# Mutating a minibinder against a DUF3173 domain-containing protein

The binder covered a mixed surface on its target, a DUF3173 domain-containing protein from Bacilli. Helices supplied aromatic and positively charged side chains, while loops added methionine, valines, a glycine and several polar groups.

Target sequence: METKCDFMVNRAILIEMGFKPSQAARMIKESKTYLARVEGIDFYNNRQVGVVPSRVIEHLFHIQVAE

Starting binder, a helical design of 86 residues: PSAKEILAGMNDADLEELGLIIDLVVRRHFGMSLKRFAEMNYDEYKREAEEELGEEALSFEEARKQLIRNLFPAYAPEAMELMAAQ

Co-folded model of the target and the binder:
Amino acid sequence: METKCDFMVNRAILIEMGFKPSQAARMIKESKTYLARVEGIDFYNNRQVGVVPSRVIEHLFHIQVAE
Amino acid sequence: PSAKEILAGMNDADLEELGLIIDLVVRRHFGMSLKRFAEMNYDEYKREAEEELGEEALSFEEARKQLIRNLFPAYAPEAMELMAAQ
Repeated sequence: METKCDFMVNRAILIEMGFKPSQAARMIKESKTYLARVEGIDFYNNRQVGVVPSRVIEHLFHIQVAE
Repeated sequence: PSAKEILAGMNDADLEELGLIIDLVVRRHFGMSLKRFAEMNYDEYKREAEEELGEEALSFEEARKQLIRNLFPAYAPEAMELMAAQ
């Protein structure tokens, strides 16, 4: 049995995937804005938060994130 | 009392006890330990503070404590239930 947890993605993981550092930082920032404003999860409206669920990255940028 | 009021009354030992509860919450919702979650957040936080804003970043331990303070209000109903079950 497999219960799906969000795989958490930070800037370093996106860089490992081949995104440029500035692209990766922007992707994290846009994902945080989506989580805070669209999903209403105010935790992500915080400079100290630097991880986002893979589902949001995949949804916003139409890509597949491998663990 | 509100999560903010509870936090205002905590000393460092209280905060470490809360961290044990928050670790359970983080494992359930993020699939990793609180320590690992704090590590993943810290790298980008430190880089932005020092390289982009010219600010002195909190130490890892200070940032971890602040993360606990941020997580508790975000997951307060669940965290308070876990505290009460102790």

All structures and outcomes here were computed, and none was verified by experiment. Each mutant of the binder was compared with the baseline, the best design up to that point.

## N to S at position 41

N41, in binder helix 3, lay against target V49 and V51 and hydrogen-bonded to the backbone of G50 and V51. Serine was predicted to improve binding greatly and entered the baseline. It kept the G50 bond and touched V49 and G50, while binder N70 gained a hydrogen bond to target N46. A shorter side chain probably let the helix settle against this loop.

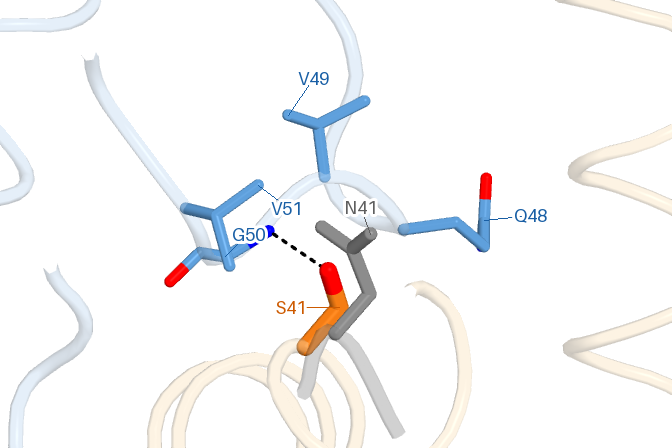
N to S at position 41, with the old side chain gray, the new one orange and target Q48 through V51 blue. Dashes in these pictures mark polar contacts in a single prediction; only those that persist from model to model count as bonds in the text.

## M to N at position 40

Binder M40 touched target N10 and V51, and its backbone hydrogen-bonded to N10. The mutation was predicted to be tolerated, leaving the baseline unchanged. Asparagine retained only the backbone bond, which may matter more here than the packing.

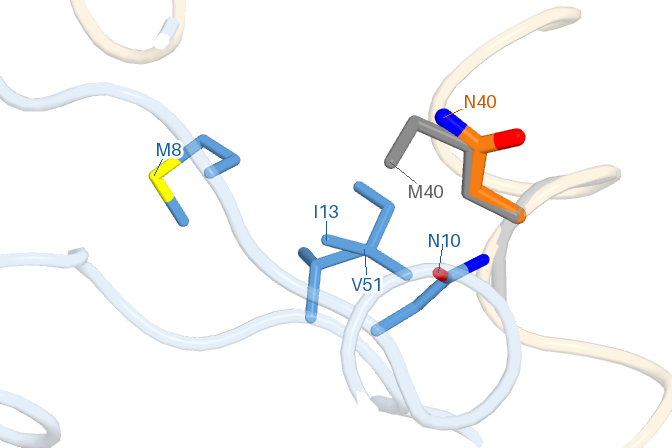
M to N at position 40, beside target N10 and V51.

## E to N at position 44

In helix 3, E44 formed a salt bridge with target R11 and contacted A25. Asparagine was predicted to be advantageous and was kept. It only grazed the target, so the contacts did not explain the gain.

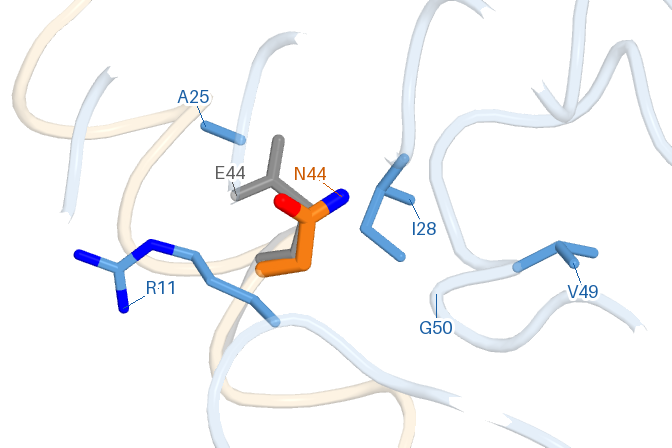
E to N at position 44, near target R11, A25 and I28.

## S to L at position 41

Binder S41 rested on target V49 and G50, bonding to the G50 backbone. Leucine was predicted to impair binding severely, so serine stayed. Leucine touched V49 and V51 but lacked the hydrogen bond, and binder M40 lost its hold on target N10. The extra bulk likely pushed the helix away.

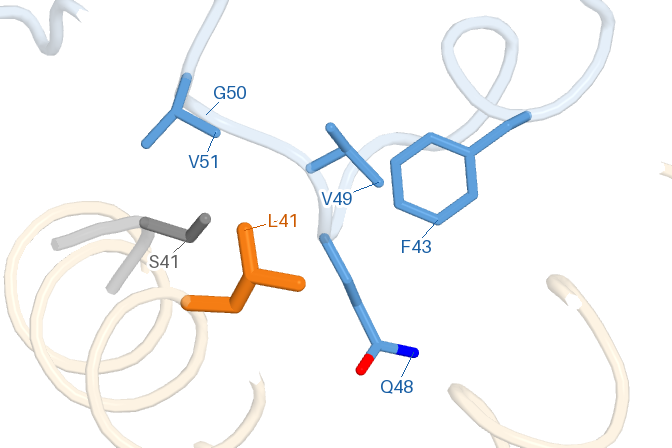
S to L at position 41, facing target V49, G50 and V51.

## L to A at position 71

L71, in helix 4, leaned on target F43. Alanine was predicted to boost binding, and this mutant became the baseline. A71 still reached F43, and binder Y75 now joined it, suggesting that a small residue left room for neighbors to close around the ring.

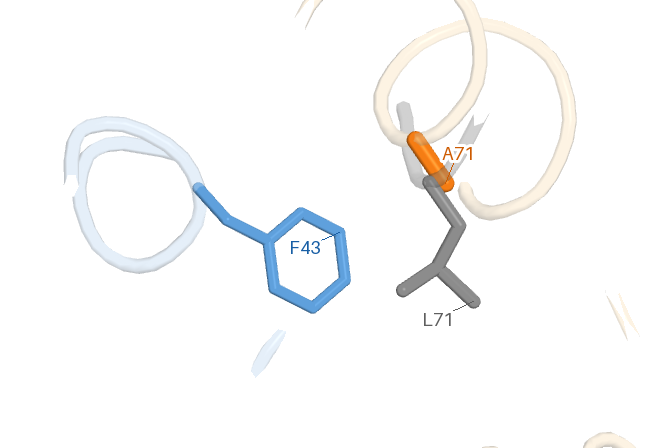
L to A at position 71, next to target F43.

## F to Y at position 37, A to N at 63, Q to L at 66, N to V at 70

Binder F37 contacted target F43, V49 and V51. In helix 4, A63 skimmed target Q48, Q66 rested on it, and N70 hydrogen-bonded to both N46 and Q48. Together, the mutations were predicted to leave binding about the same, and none was kept. Y37 lost V49, L66 stayed on Q48, and V70 merely touched N46. A new hydrogen bond from N63 to Q48 may have offset the losses.

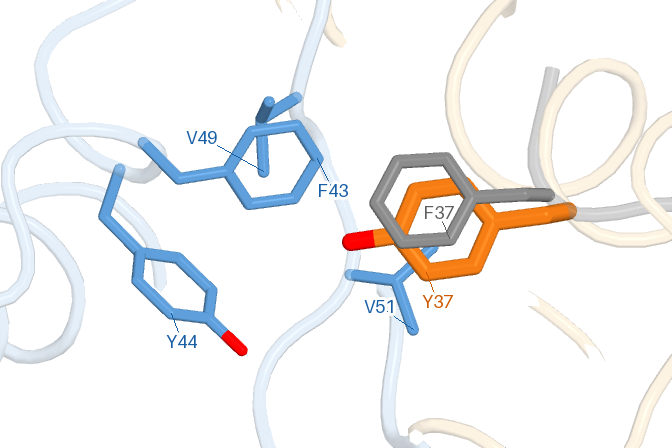
F to Y at position 37, among target F43, V49 and V51.

## Y to V at position 75

Y75, in helix 4, lay against target F43. Valine was predicted to diminish binding and was dropped. It scarcely reached F43, probably being too short to replace an aromatic ring.

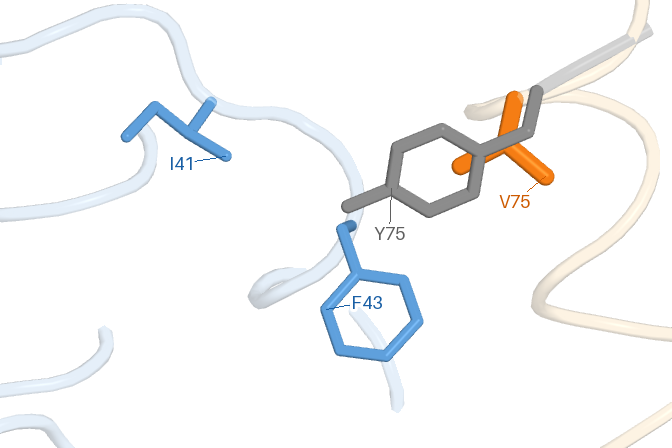
Y to V at position 75, with target I41 and F43.

## A to W at position 49

A49, in helix 3, only brushed target R47. The mutation was predicted to be damaging, so alanine remained. Tryptophan packed against R47, but that arginine lost its salt bridge with binder E55, apparently a poor exchange.

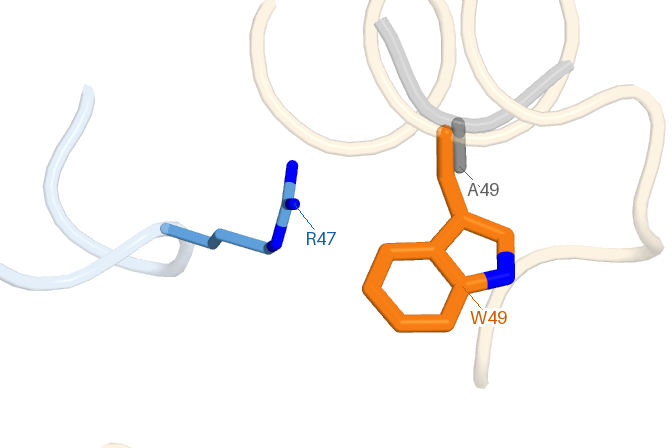
A to W at position 49, beside target R47.

## F to A at position 30

From helix 2, F30 spanned target M8, F43 and Y44. Alanine was predicted to diminish binding sharply and was rejected. It reached only M8, presumably leaving the aromatic patch poorly covered.

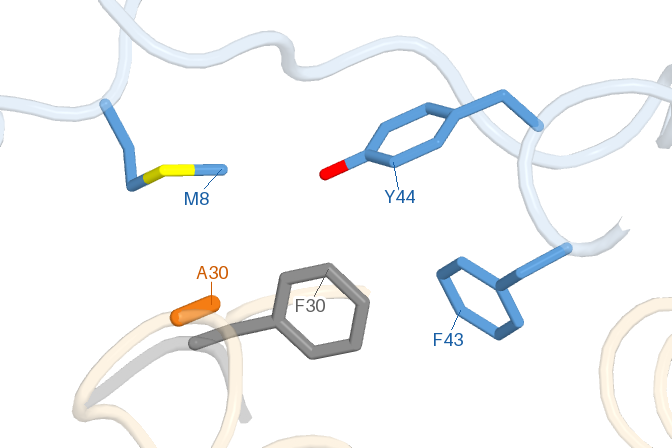
F to A at position 30, opposite target M8, F43 and Y44.

## N to T at position 44

Binder N44 made only glancing contacts, including with target R11, I28 and G50. Threonine was predicted to be tolerated, and the baseline kept asparagine. T44 hydrogen-bonded to the R11 and G50 backbones and touched I28. Such bonds may only repay the cost of taking polar groups out of water.

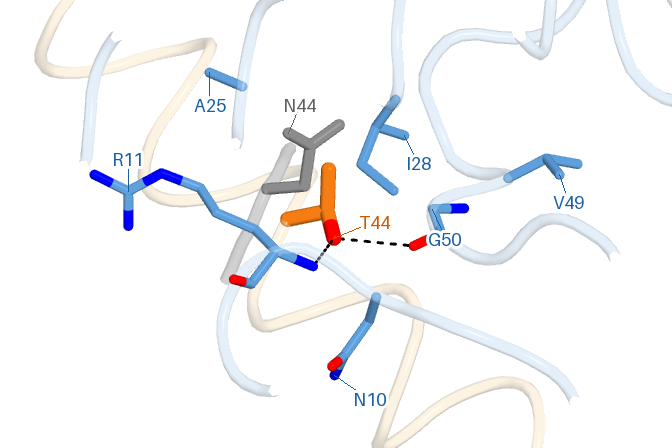
N to T at position 44, near target R11, I28 and G50.

## E to Q at position 55, A to K at 63, N to V at 70, Y to R at 75

E55, in a binder loop, paired with target R47. Binder A63 grazed target Q48, N70 bonded to N46 and Q48, and Y75 met F43. The combination was predicted to be highly damaging and was discarded. Q55 and R75 had no lasting contacts, K63 hardly touched Q48, and V70 packed without hydrogen bonds. Losing both polar and aromatic contacts probably hurt, though the individual shares were unclear.

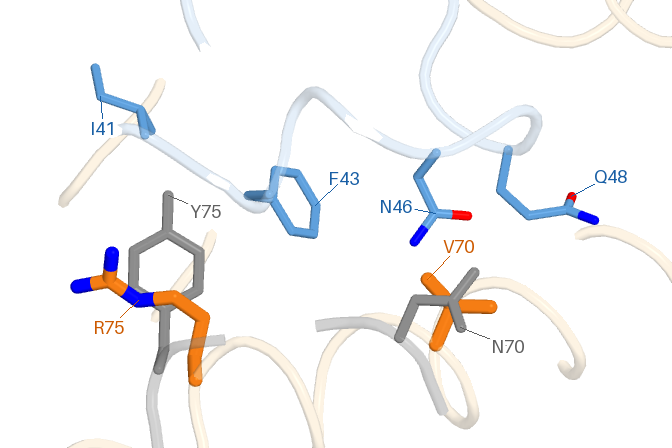
N to V at position 70 and Y to R at 75, with target F43, N46 and Q48.

## Y to F at position 45, A to S at 63, A to L at 71, Y to I at 75

Binder Y45 rested on target R47 and A63 skimmed Q48, while A71 and Y75 shared target F43. This set was predicted to impair binding greatly, so the baseline stood. F45 touched R47 and Q48, S63 remained peripheral, and L71 met F43, which I75 did not hold. The earlier single mutants pointed to positions 71 and 75 as likely contributors.

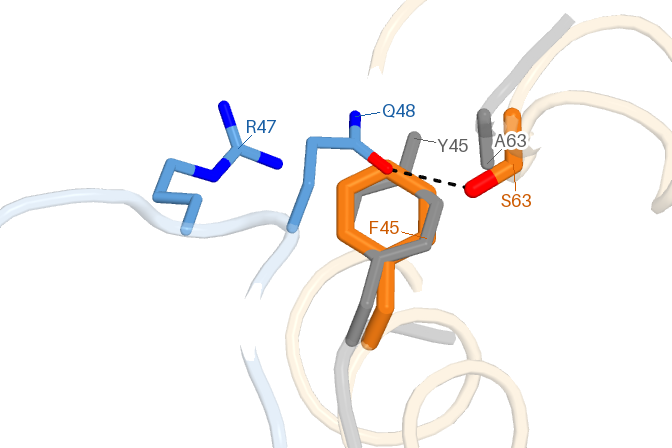
Y to F at position 45 and A to S at 63, by target R47 and Q48.

## A to Y at position 71

The methyl group of binder A71 sat against target F43. Tyrosine was predicted to be very damaging and was not adopted. It touched F43, but binder F30 no longer did. As with leucine, bulk here seemed to crowd out other contacts.

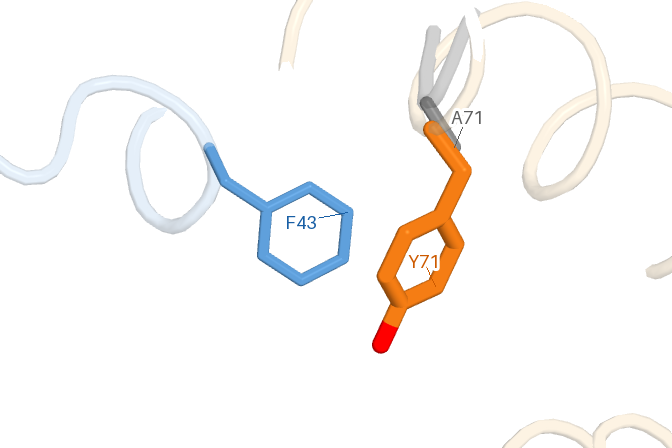
A to Y at position 71, alongside target F43.

## D to Q at position 43

Binder D43, in helix 3, formed a salt bridge with target R11. Glutamine was predicted to make little difference, and aspartate stayed. Q43 had no persistent target contact, suggesting that the bridge contributed little.

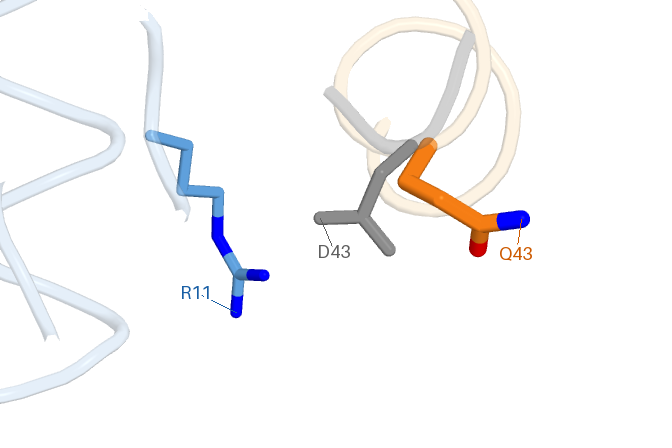
D to Q at position 43, near target R11.

## K to R at position 35, R to Y at 47, A to T at 63, P to I at 73

Binder R47, in helix 3, pressed against target R11, bringing like charges together. Binder K35 and P73 had no stable target contacts, and A63 brushed target Q48. The mutations were jointly predicted to improve binding, and all entered the baseline.

Y47 lay across target R11, P21 and A25, while R35, T63 and I73 made little or no contact. Binder N44 now met target I28 and G50, and binder E52 paired with target K29. Relieved repulsion and broader packing offered a plausible explanation, but no mutant isolated position 47.

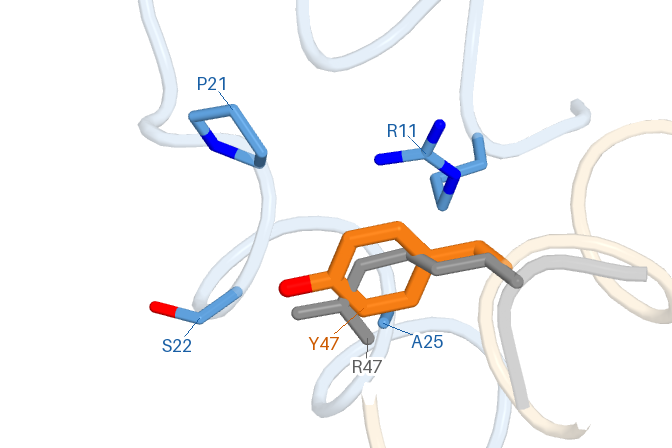
R to Y at position 47, with target R11, P21 and A25.

## F to E at position 37, M to R at 40, N to H at 44, A to E at 74

Binder F37 covered target F43, V49 and V51, and M40 touched target N10 and V51. N44 met target I28 and G50, and A74 touched F43. This mutant was predicted to impair binding and was set aside. E37 barely reached the target and R40 lost V51, although H44 added A25 and E74 bonded to the F43 backbone. Placing charges on a hydrophobic surface may have outweighed those additions.

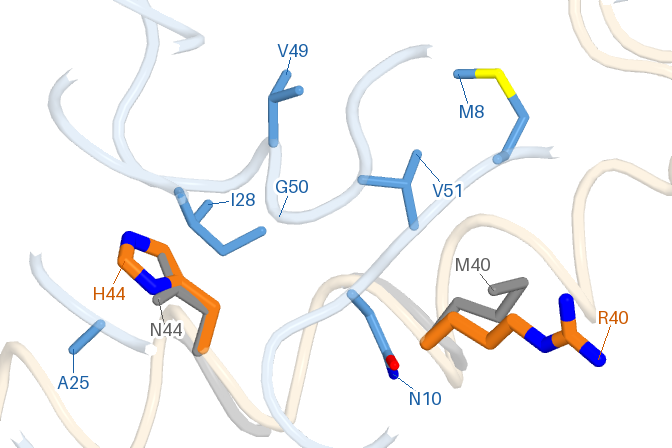
N to H at position 44 and M to R at 40, near target N10, A25, I28 and G50.

## The final design and what the target wants

The best design carried R35, S41, N44, Y47, T63, A71 and I73, which together were predicted to improve binding greatly over the start.

Final sequence: PSAKEILAGMNDADLEELGLIIDLVVRRHFGMSLRRFAEMSYDNYKYEAEEELGEEALSFEETRKQLIRNAFIAYAPEAMELMAAQ

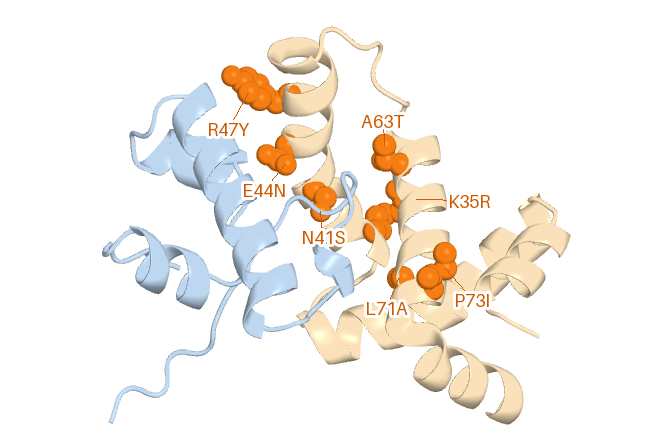
The final complex, with the target pale blue, the binder pale orange and side chains differing from the start as orange spheres.

The predictions favored hydrophobic cover around target F43, with aromatic rings at binder positions 30 and 75, probably also 37, and a small alanine at 71. Against the target loop around G50, they preferred a small hydrogen-bonding serine at position 41 and a neutral asparagine or threonine at 44. Tyrosine at 47 appeared to suit target R11, and the salt bridge from binder E55 to target R47 seemed worth preserving, though neither was tested alone. Binder positions 40 and 43 tolerated neutral polar replacements.

The predictions argued against bulk at binder positions 41, 49 and 71, against removing the rings at 30 and 75 and, more tentatively, against charges facing the hydrophobic patch.